Client: The target is a death-on-curing family toxin from a Fusobacteriales type II toxin-antitoxin system.

Target sequence: MNKLNYENIVEIHSKVIENYGGLDGVRDDNALRSSAEQIYQSFGEEELYPSIEEKIARLGYSIITNHPCLDGNKRTGFTTMLVMLDINNIEVDIVKVQQSAEFIENVAAGKISYEEVIKWIKDIII

Starting nanobody: EVQLVESGGGVVQPGGSLRLSCAASGFTLSSYDMYWYRQAAGIERELIAAIYRRGRTTYVDSVKGRFTISRDNSENTMYLQMNSLRAEDTGLYYCARGYPTLLPDLLLGLVDSWGQGTLVTVSS

Here is the predicted structure of the unmutated complex.
Amino acid sequence: MNKLNYENIVEIHSKVIENYGGLDGVRDDNALRSSAEQIYQSFGEEELYPSIEEKIARLGYSIITNHPCLDGNKRTGFTTMLVMLDINNIEVDIVKVQQSAEFIENVAAGKISYEEVIKWIKDIII
Amino acid sequence: EVQLVESGGGVVQPGGSLRLSCAASGFTLSSYDMYWYRQAAGIERELIAAIYRRGRTTYVDSVKGRFTISRDNSENTMYLQMNSLRAEDTGLYYCARGYPTLLPDLLLGLVDSWGQGTLVTVSS
Repeated sequence: MNKLNYENIVEIHSKVIENYGGLDGVRDDNALRSSAEQIYQSFGEEELYPSIEEKIARLGYSIITNHPCLDGNKRTGFTTMLVMLDINNIEVDIVKVQQSAEFIENVAAGKISYEEVIKWIKDIII
Repeated sequence: EVQLVESGGGVVQPGGSLRLSCAASGFTLSSYDMYWYRQAAGIERELIAAIYRRGRTTYVDSVKGRFTISRDNSENTMYLQMNSLRAEDTGLYYCARGYPTLLPDLLLGLVDSWGQGTLVTVSS
């Protein structure tokens, strides 16, 4: 699969801030770098996150809930998930994506689990 | 120069039909995701239908089964067939071109070009 590294996610964050305002910067560089790398890790020959949906959900969920950036963590996490789908040539239902603002707010509020984010990713894929 | 020109709006009775057209110039329509939006008085524009580069289509629930988005690549034109029209469908209808990629600065905006709109009035 085509991958996003730490530097790509920081660039996404900077673009989010440029478009929506707030403080540009990463509060916890090591945590964000670790989150970006862990989604591709394996124990032995078994991947920690075997499917693309699981990988994407883990990264997006971590950004949204752990707040590694100074500002724009919800938008950065949301955008990162969509960019990962796009770079892997996975078409998404843009109608459903535009209806997802409350879902993303609820992820940030702790009302939505990681497993529910996986289901949402599967639901928005055409 | 990118241009999108809507036509086909008008006054129709409830239960009636209209077909909207969006003539595109300055780009190849089938190379982009294309959208129909509508705007009722006092309300923000809402996305109602999408046709994707690979030809798949999606709709909001309120128009699903009644409206059909389509395109004719030889005419570089997109269409919205609207059947079983309701008073709630009254508004300005806009065609829109999506960005060619879902990069961060474009994803939350979705639309890079708008038409001027065509008015649809559903009244008895």

Where is the site?

Consultant: It is mostly helical, including target N19, Y20, T79 to I87 and I94 to Q98, with E91, D93 and I126 in loops. Numbering is sequential along each chain. None of these binders has been made or assayed, so structures and binding effects alike are predictions.

Client: What do binder edits R54->Y, L107->M and L108->M do?

Consultant: Their predicted effect is negative, so the start stays. In CDR2, Y54 keeps arginine's contact with target E91. In CDR3, M107 trades a glancing touch on target T79 for F78, and M108 gains packing and a backbone hydrogen bond to target Y20. These gains don't explain the decline.

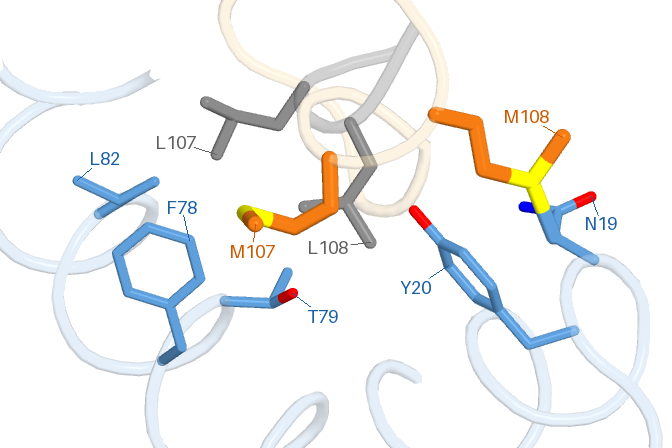
L107->M and L108->M near target Y20, F78 and T79, with old side chains gray, new ones orange and target residues blue. Here and below, any dashes link polar atoms that lie close in one sampled model; the text counts only contacts that most of the models share.

Client: And L110->A?

Consultant: It is computed to be neutral and isn't kept. Alanine loses leucine's contact with target I94, which therefore seems dispensable.

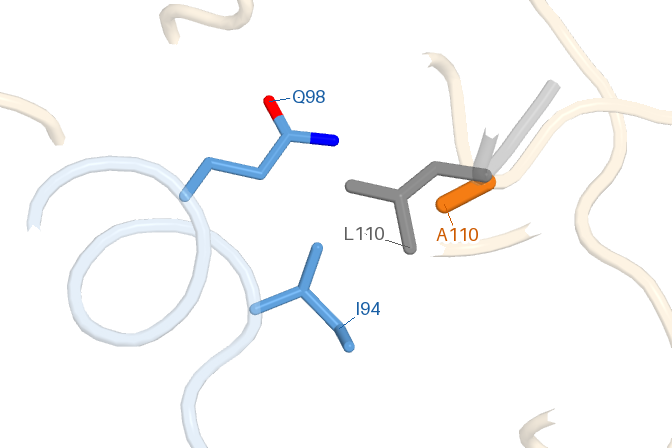
L110->A near target I94 and Q98.

Client: What about Y52->T with T58->I?

Consultant: This step is predicted to impair binding severely, leaving no reliable pose. Binder Y52 lies against target I94 and I126 and hydrogen-bonds to the I94 backbone, while T58 hydrogen-bonds to target D93. Threonine probably lacks tyrosine's reach, and isoleucine has no hydroxyl; either could be responsible.

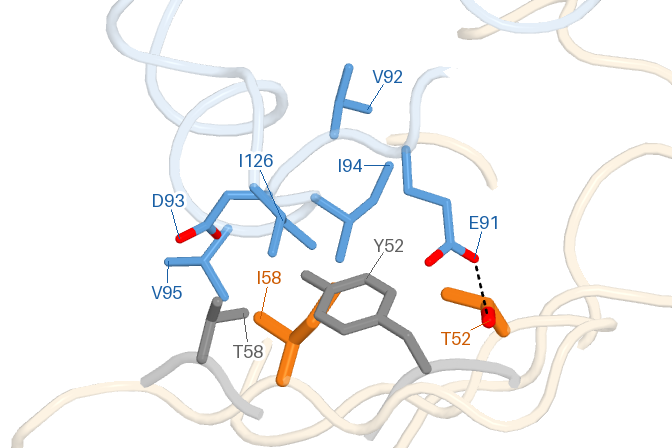
Y52->T and T58->I near target D93, I94 and I126.

Client: Y59->R and L108->T?

Consultant: Predicted binding is about unchanged, so neither is kept. Binder position 59 only grazes target V95 either way, and T108 brushes target N19 where leucine has no stable partner.

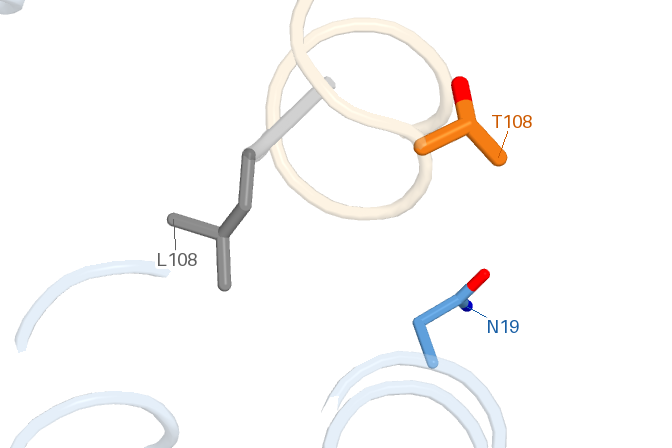
L108->T near target N19.

Client: How do S30->G, D105->R and L107->V fare?

Consultant: They are computed to be favorable, giving the best design so far. Unlike the unengaged aspartate, R105 forms a salt bridge with target D86. V107 rests against target K15, V16 and N19 instead of skimming T79, while position 30 stays out of contact. Pairing opposite charges plausibly helps, but no edit is isolated.

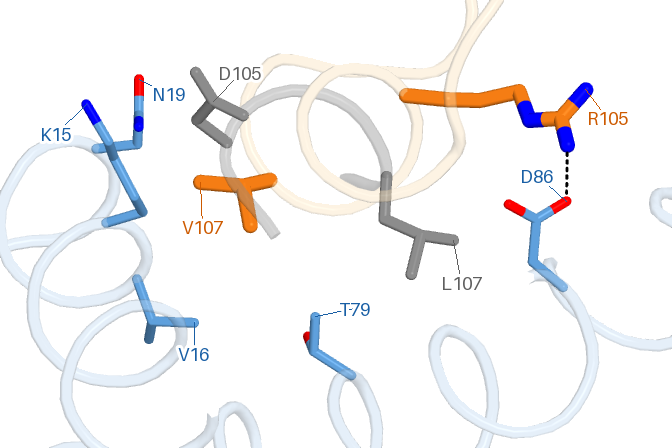
D105->R and L107->V near target K15, V16, N19 and D86.

Client: From there, Y52->R with R54->N?

Consultant: The predicted effect is strongly negative, and the binder can't be placed with confidence. Losing tyrosine's fit against target I94 is a likely cause, though the arginine beside target E91 goes too.

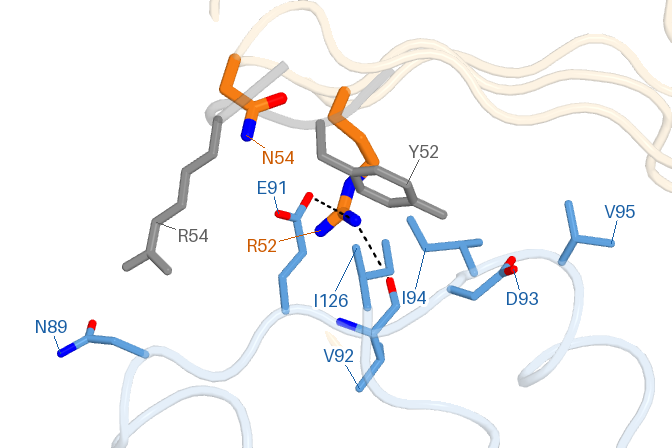
Y52->R and R54->N near target E91, I94 and I126.

Client: L106->V alone?

Consultant: It makes little predicted difference, and leucine stays. Valine still meets target T79 and L82 and adds a backbone hydrogen bond to target Y20, so a smaller hydrophobic residue seems adequate.

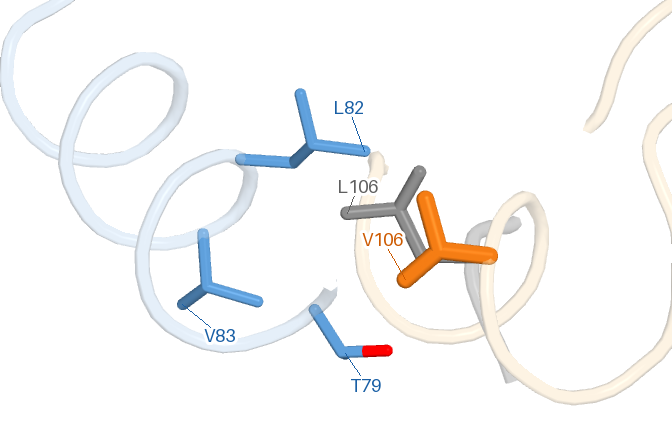
L106->V near target T79, L82 and V83.

Client: What does L108->P do?

Consultant: It is predicted to improve binding and is carried forward. Leucine only grazes target N19, whereas proline settles against hydrophobic target L82 and V97. Its ring restricts the backbone, which may favor this loop shape. Binder L103, R105 and L106 gain contacts with target I87, N19 and I12 respectively, while some other loop contacts disappear.

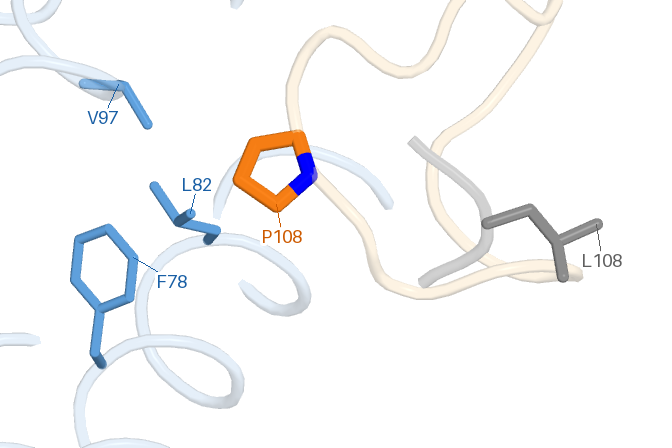
L108->P near target F78, L82 and V97.

Client: R54->K, Y59->F and G109->F together?

Consultant: That step is computed to be highly unfavorable. Binder positions 54 and 59 keep their contacts. F109 presses on target I94 and V97 where glycine hardly engages, but P108 loses target V97. The bulky ring may displace the loop, although the edits can't be separated.

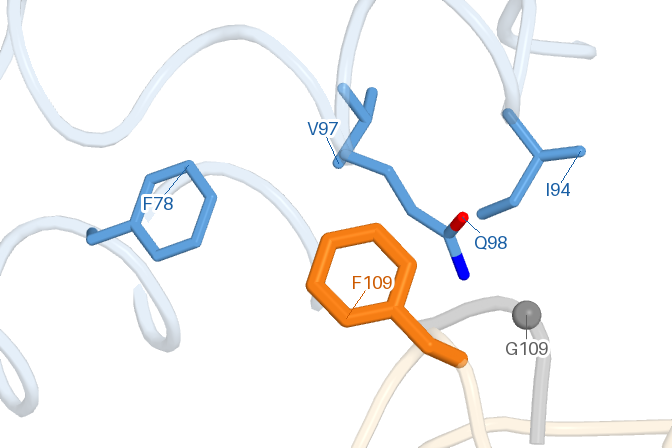
G109->F near target I94, V97 and Q98.

Client: What if V107->L restores the leucine?

Consultant: The predicted effect is negative, so valine stays. Valine skims target N19 and Y20; leucine sits against Y20 and T79, but the pose shifts. Binder L102 loses target L82 and its backbone hydrogen bond to D86, which may outweigh the gain.

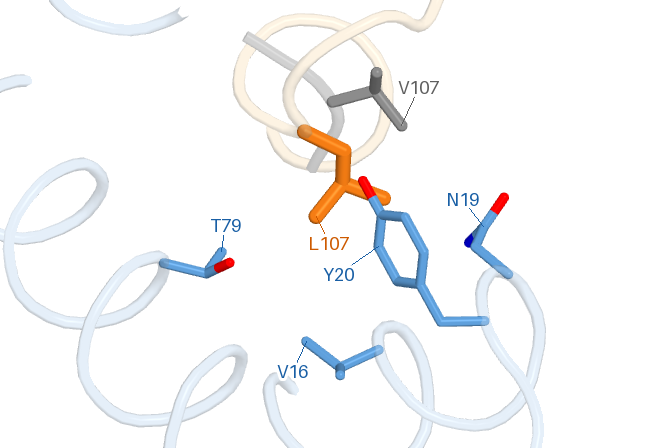
V107->L near target N19, Y20 and T79.

Client: And G98->P with V107->L?

Consultant: This pair is predicted to improve binding and becomes the best design so far. L107 now lies against target N19 and Y20, and L102 keeps its contacts. Since V107->L alone is unfavorable, G98->P makes the difference. Neither glycine nor proline there has steady target contact, so I infer that it shapes CDR3.

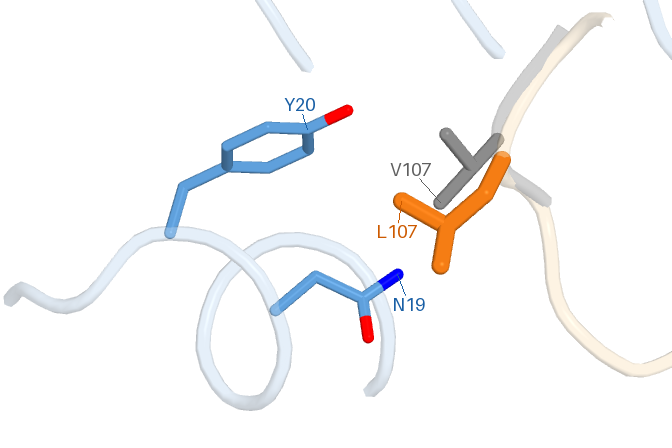
V107->L near target N19 and Y20.

Client: How about L103->D and R105->S?

Consultant: Their computed effect is very unfavorable. D103 gives up leucine's contact with target V83, and S105 meets target E11 in place of the backbone hydrogen bond to N19. Binder L102 also loses its packing. An acid probably suits this hydrophobic patch near target D86 poorly, but either edit could contribute.

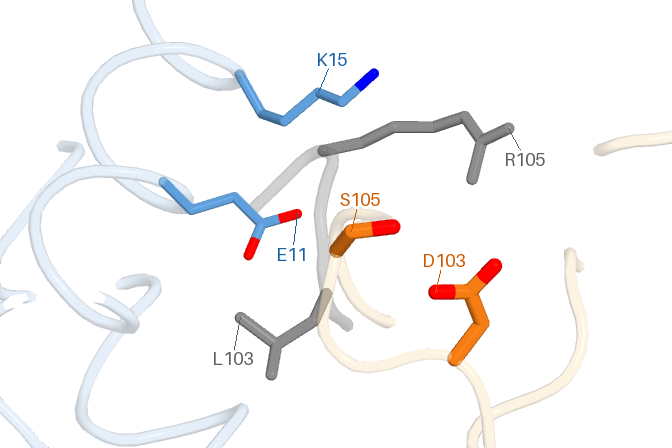
L103->D and R105->S with target E11 and K15.

Client: Y52->F with R54->H?

Consultant: They are predicted to impair binding greatly, and no dependable pose emerges. Phenylalanine keeps the ring but lacks a hydroxyl to bond with the target I94 backbone. That suggests the bond matters, though replacing arginine beside target E91 clouds the inference.

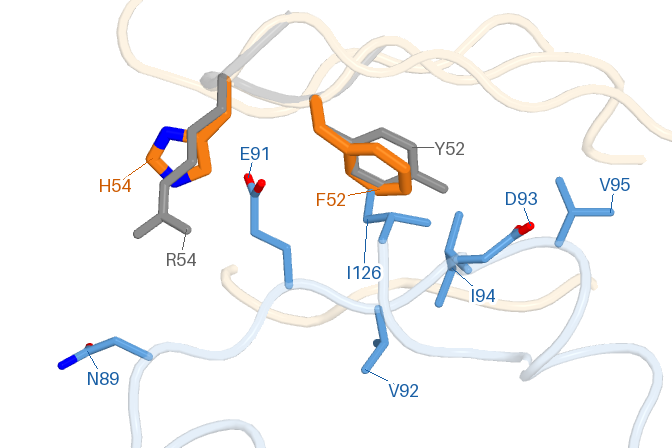
Y52->F and R54->H near target E91, I94 and I126.

Client: What comes of R56->Y and P108->A?

Consultant: A large negative effect is predicted. Y56 meets target I126 more fully than arginine does, but A108 leaves target L82 and V97 and merely brushes N19. Binder L102 loses contacts too, consistent with proline organizing the loop, though Y56 may share the blame.

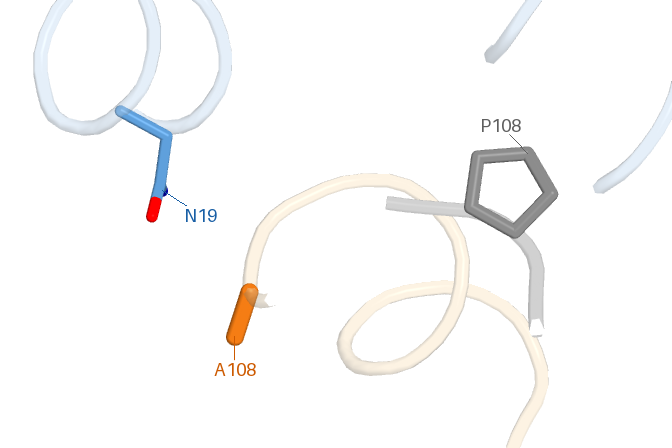
P108->A near target N19.

Client: R54->H and T58->R?

Consultant: They are computed to be strongly unfavorable. R58 replaces threonine's hydrogen bond to target D93 with a salt bridge, while H54 scarcely reaches target E91. The pose moves, and binder Y52 loses its packing against target I94. The long arginine may gain its charge pair at the expense of the surrounding fit.

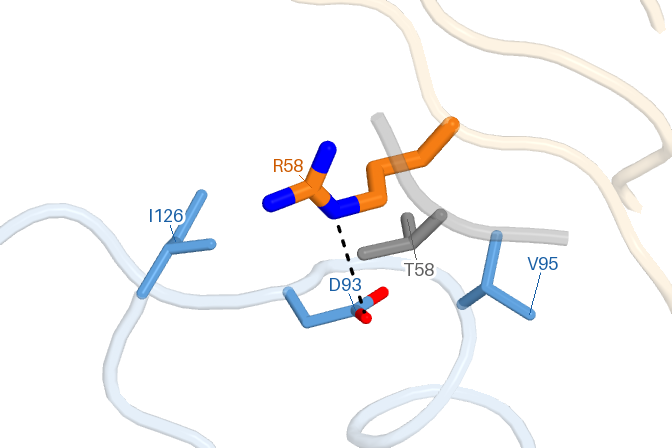
T58->R near target D93, V95 and I126.

Client: What about A50->L?

Consultant: This edit is predicted to impair binding sharply, with no trustworthy pose. Alanine just reaches target I94, so there is probably too little room for leucine.

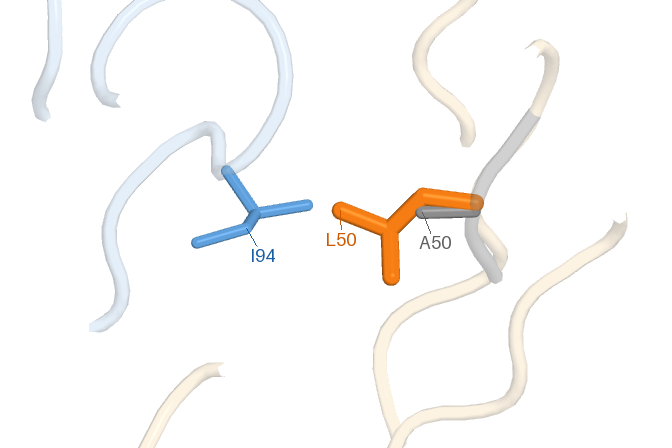
A50->L near target I94.

Client: And P104->R?

Consultant: Its predicted effect is heavily negative. Proline only grazes target K15, and arginine only grazes N19. Binder R105 regains its salt bridge to target D86, but L102 loses target L82, V83 and its backbone bond to D86. This proline probably supports the loop's shape.

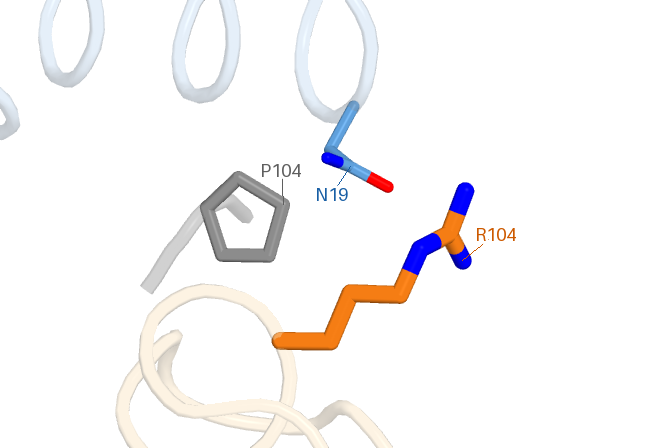
P104->R near target N19.

Client: Which design is best overall?

Consultant: The one carrying S30->G, G98->P, D105->R and L108->P, with L107 restored. It is predicted to bind far better than the start.

Final sequence: EVQLVESGGGVVQPGGSLRLSCAASGFTLGSYDMYWYRQAAGIERELIAAIYRRGRTTYVDSVKGRFTISRDNSENTMYLQMNSLRAEDTGLYYCARPYPTLLPRLLPGLVDSWGQGTLVTVSS

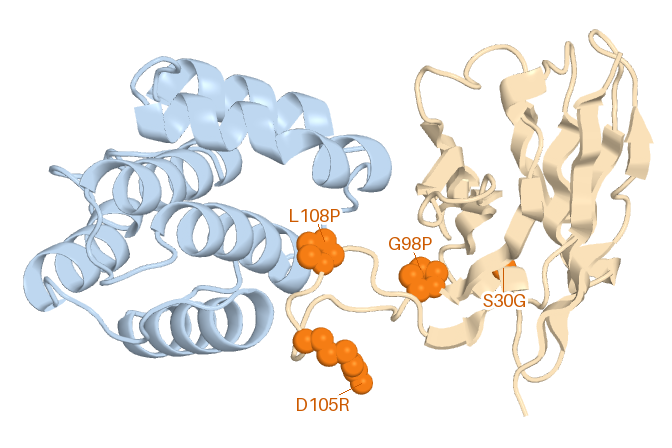
The final complex, with the target pale blue, the binder pale orange and side chains that differ from the start as orange spheres.

Client: So what does this target want from a binder?

Consultant: The predictions favor two contact areas. In one, binder Y52 offers a ring and hydroxyl to target I94, T58 offers a short hydrogen-bonding side chain to target D93, and A50 stays small. Binder Y35, L47 and V60 add packing around target I94 and V95.

In the other, CDR3 supplies hydrophobic side chains: L102 and L103 around target L82 and V83, L106 against target I12 and T79, and L107 against target N19 and Y20. Prolines are favored at binder positions 98, 104 and 108, probably for loop shape, and L107 is favored only alongside P98. Binder R105 ends up bonding to target N19 through the backbone, so its salt bridge appears optional.

The predictions argue against bulk at binder position 50 and, less certainly because those edits come in groups, against bulk at 58 or 109, an acid at 103, or replacing Y52. Avoid buying a new contact at the cost of those made by binder L102.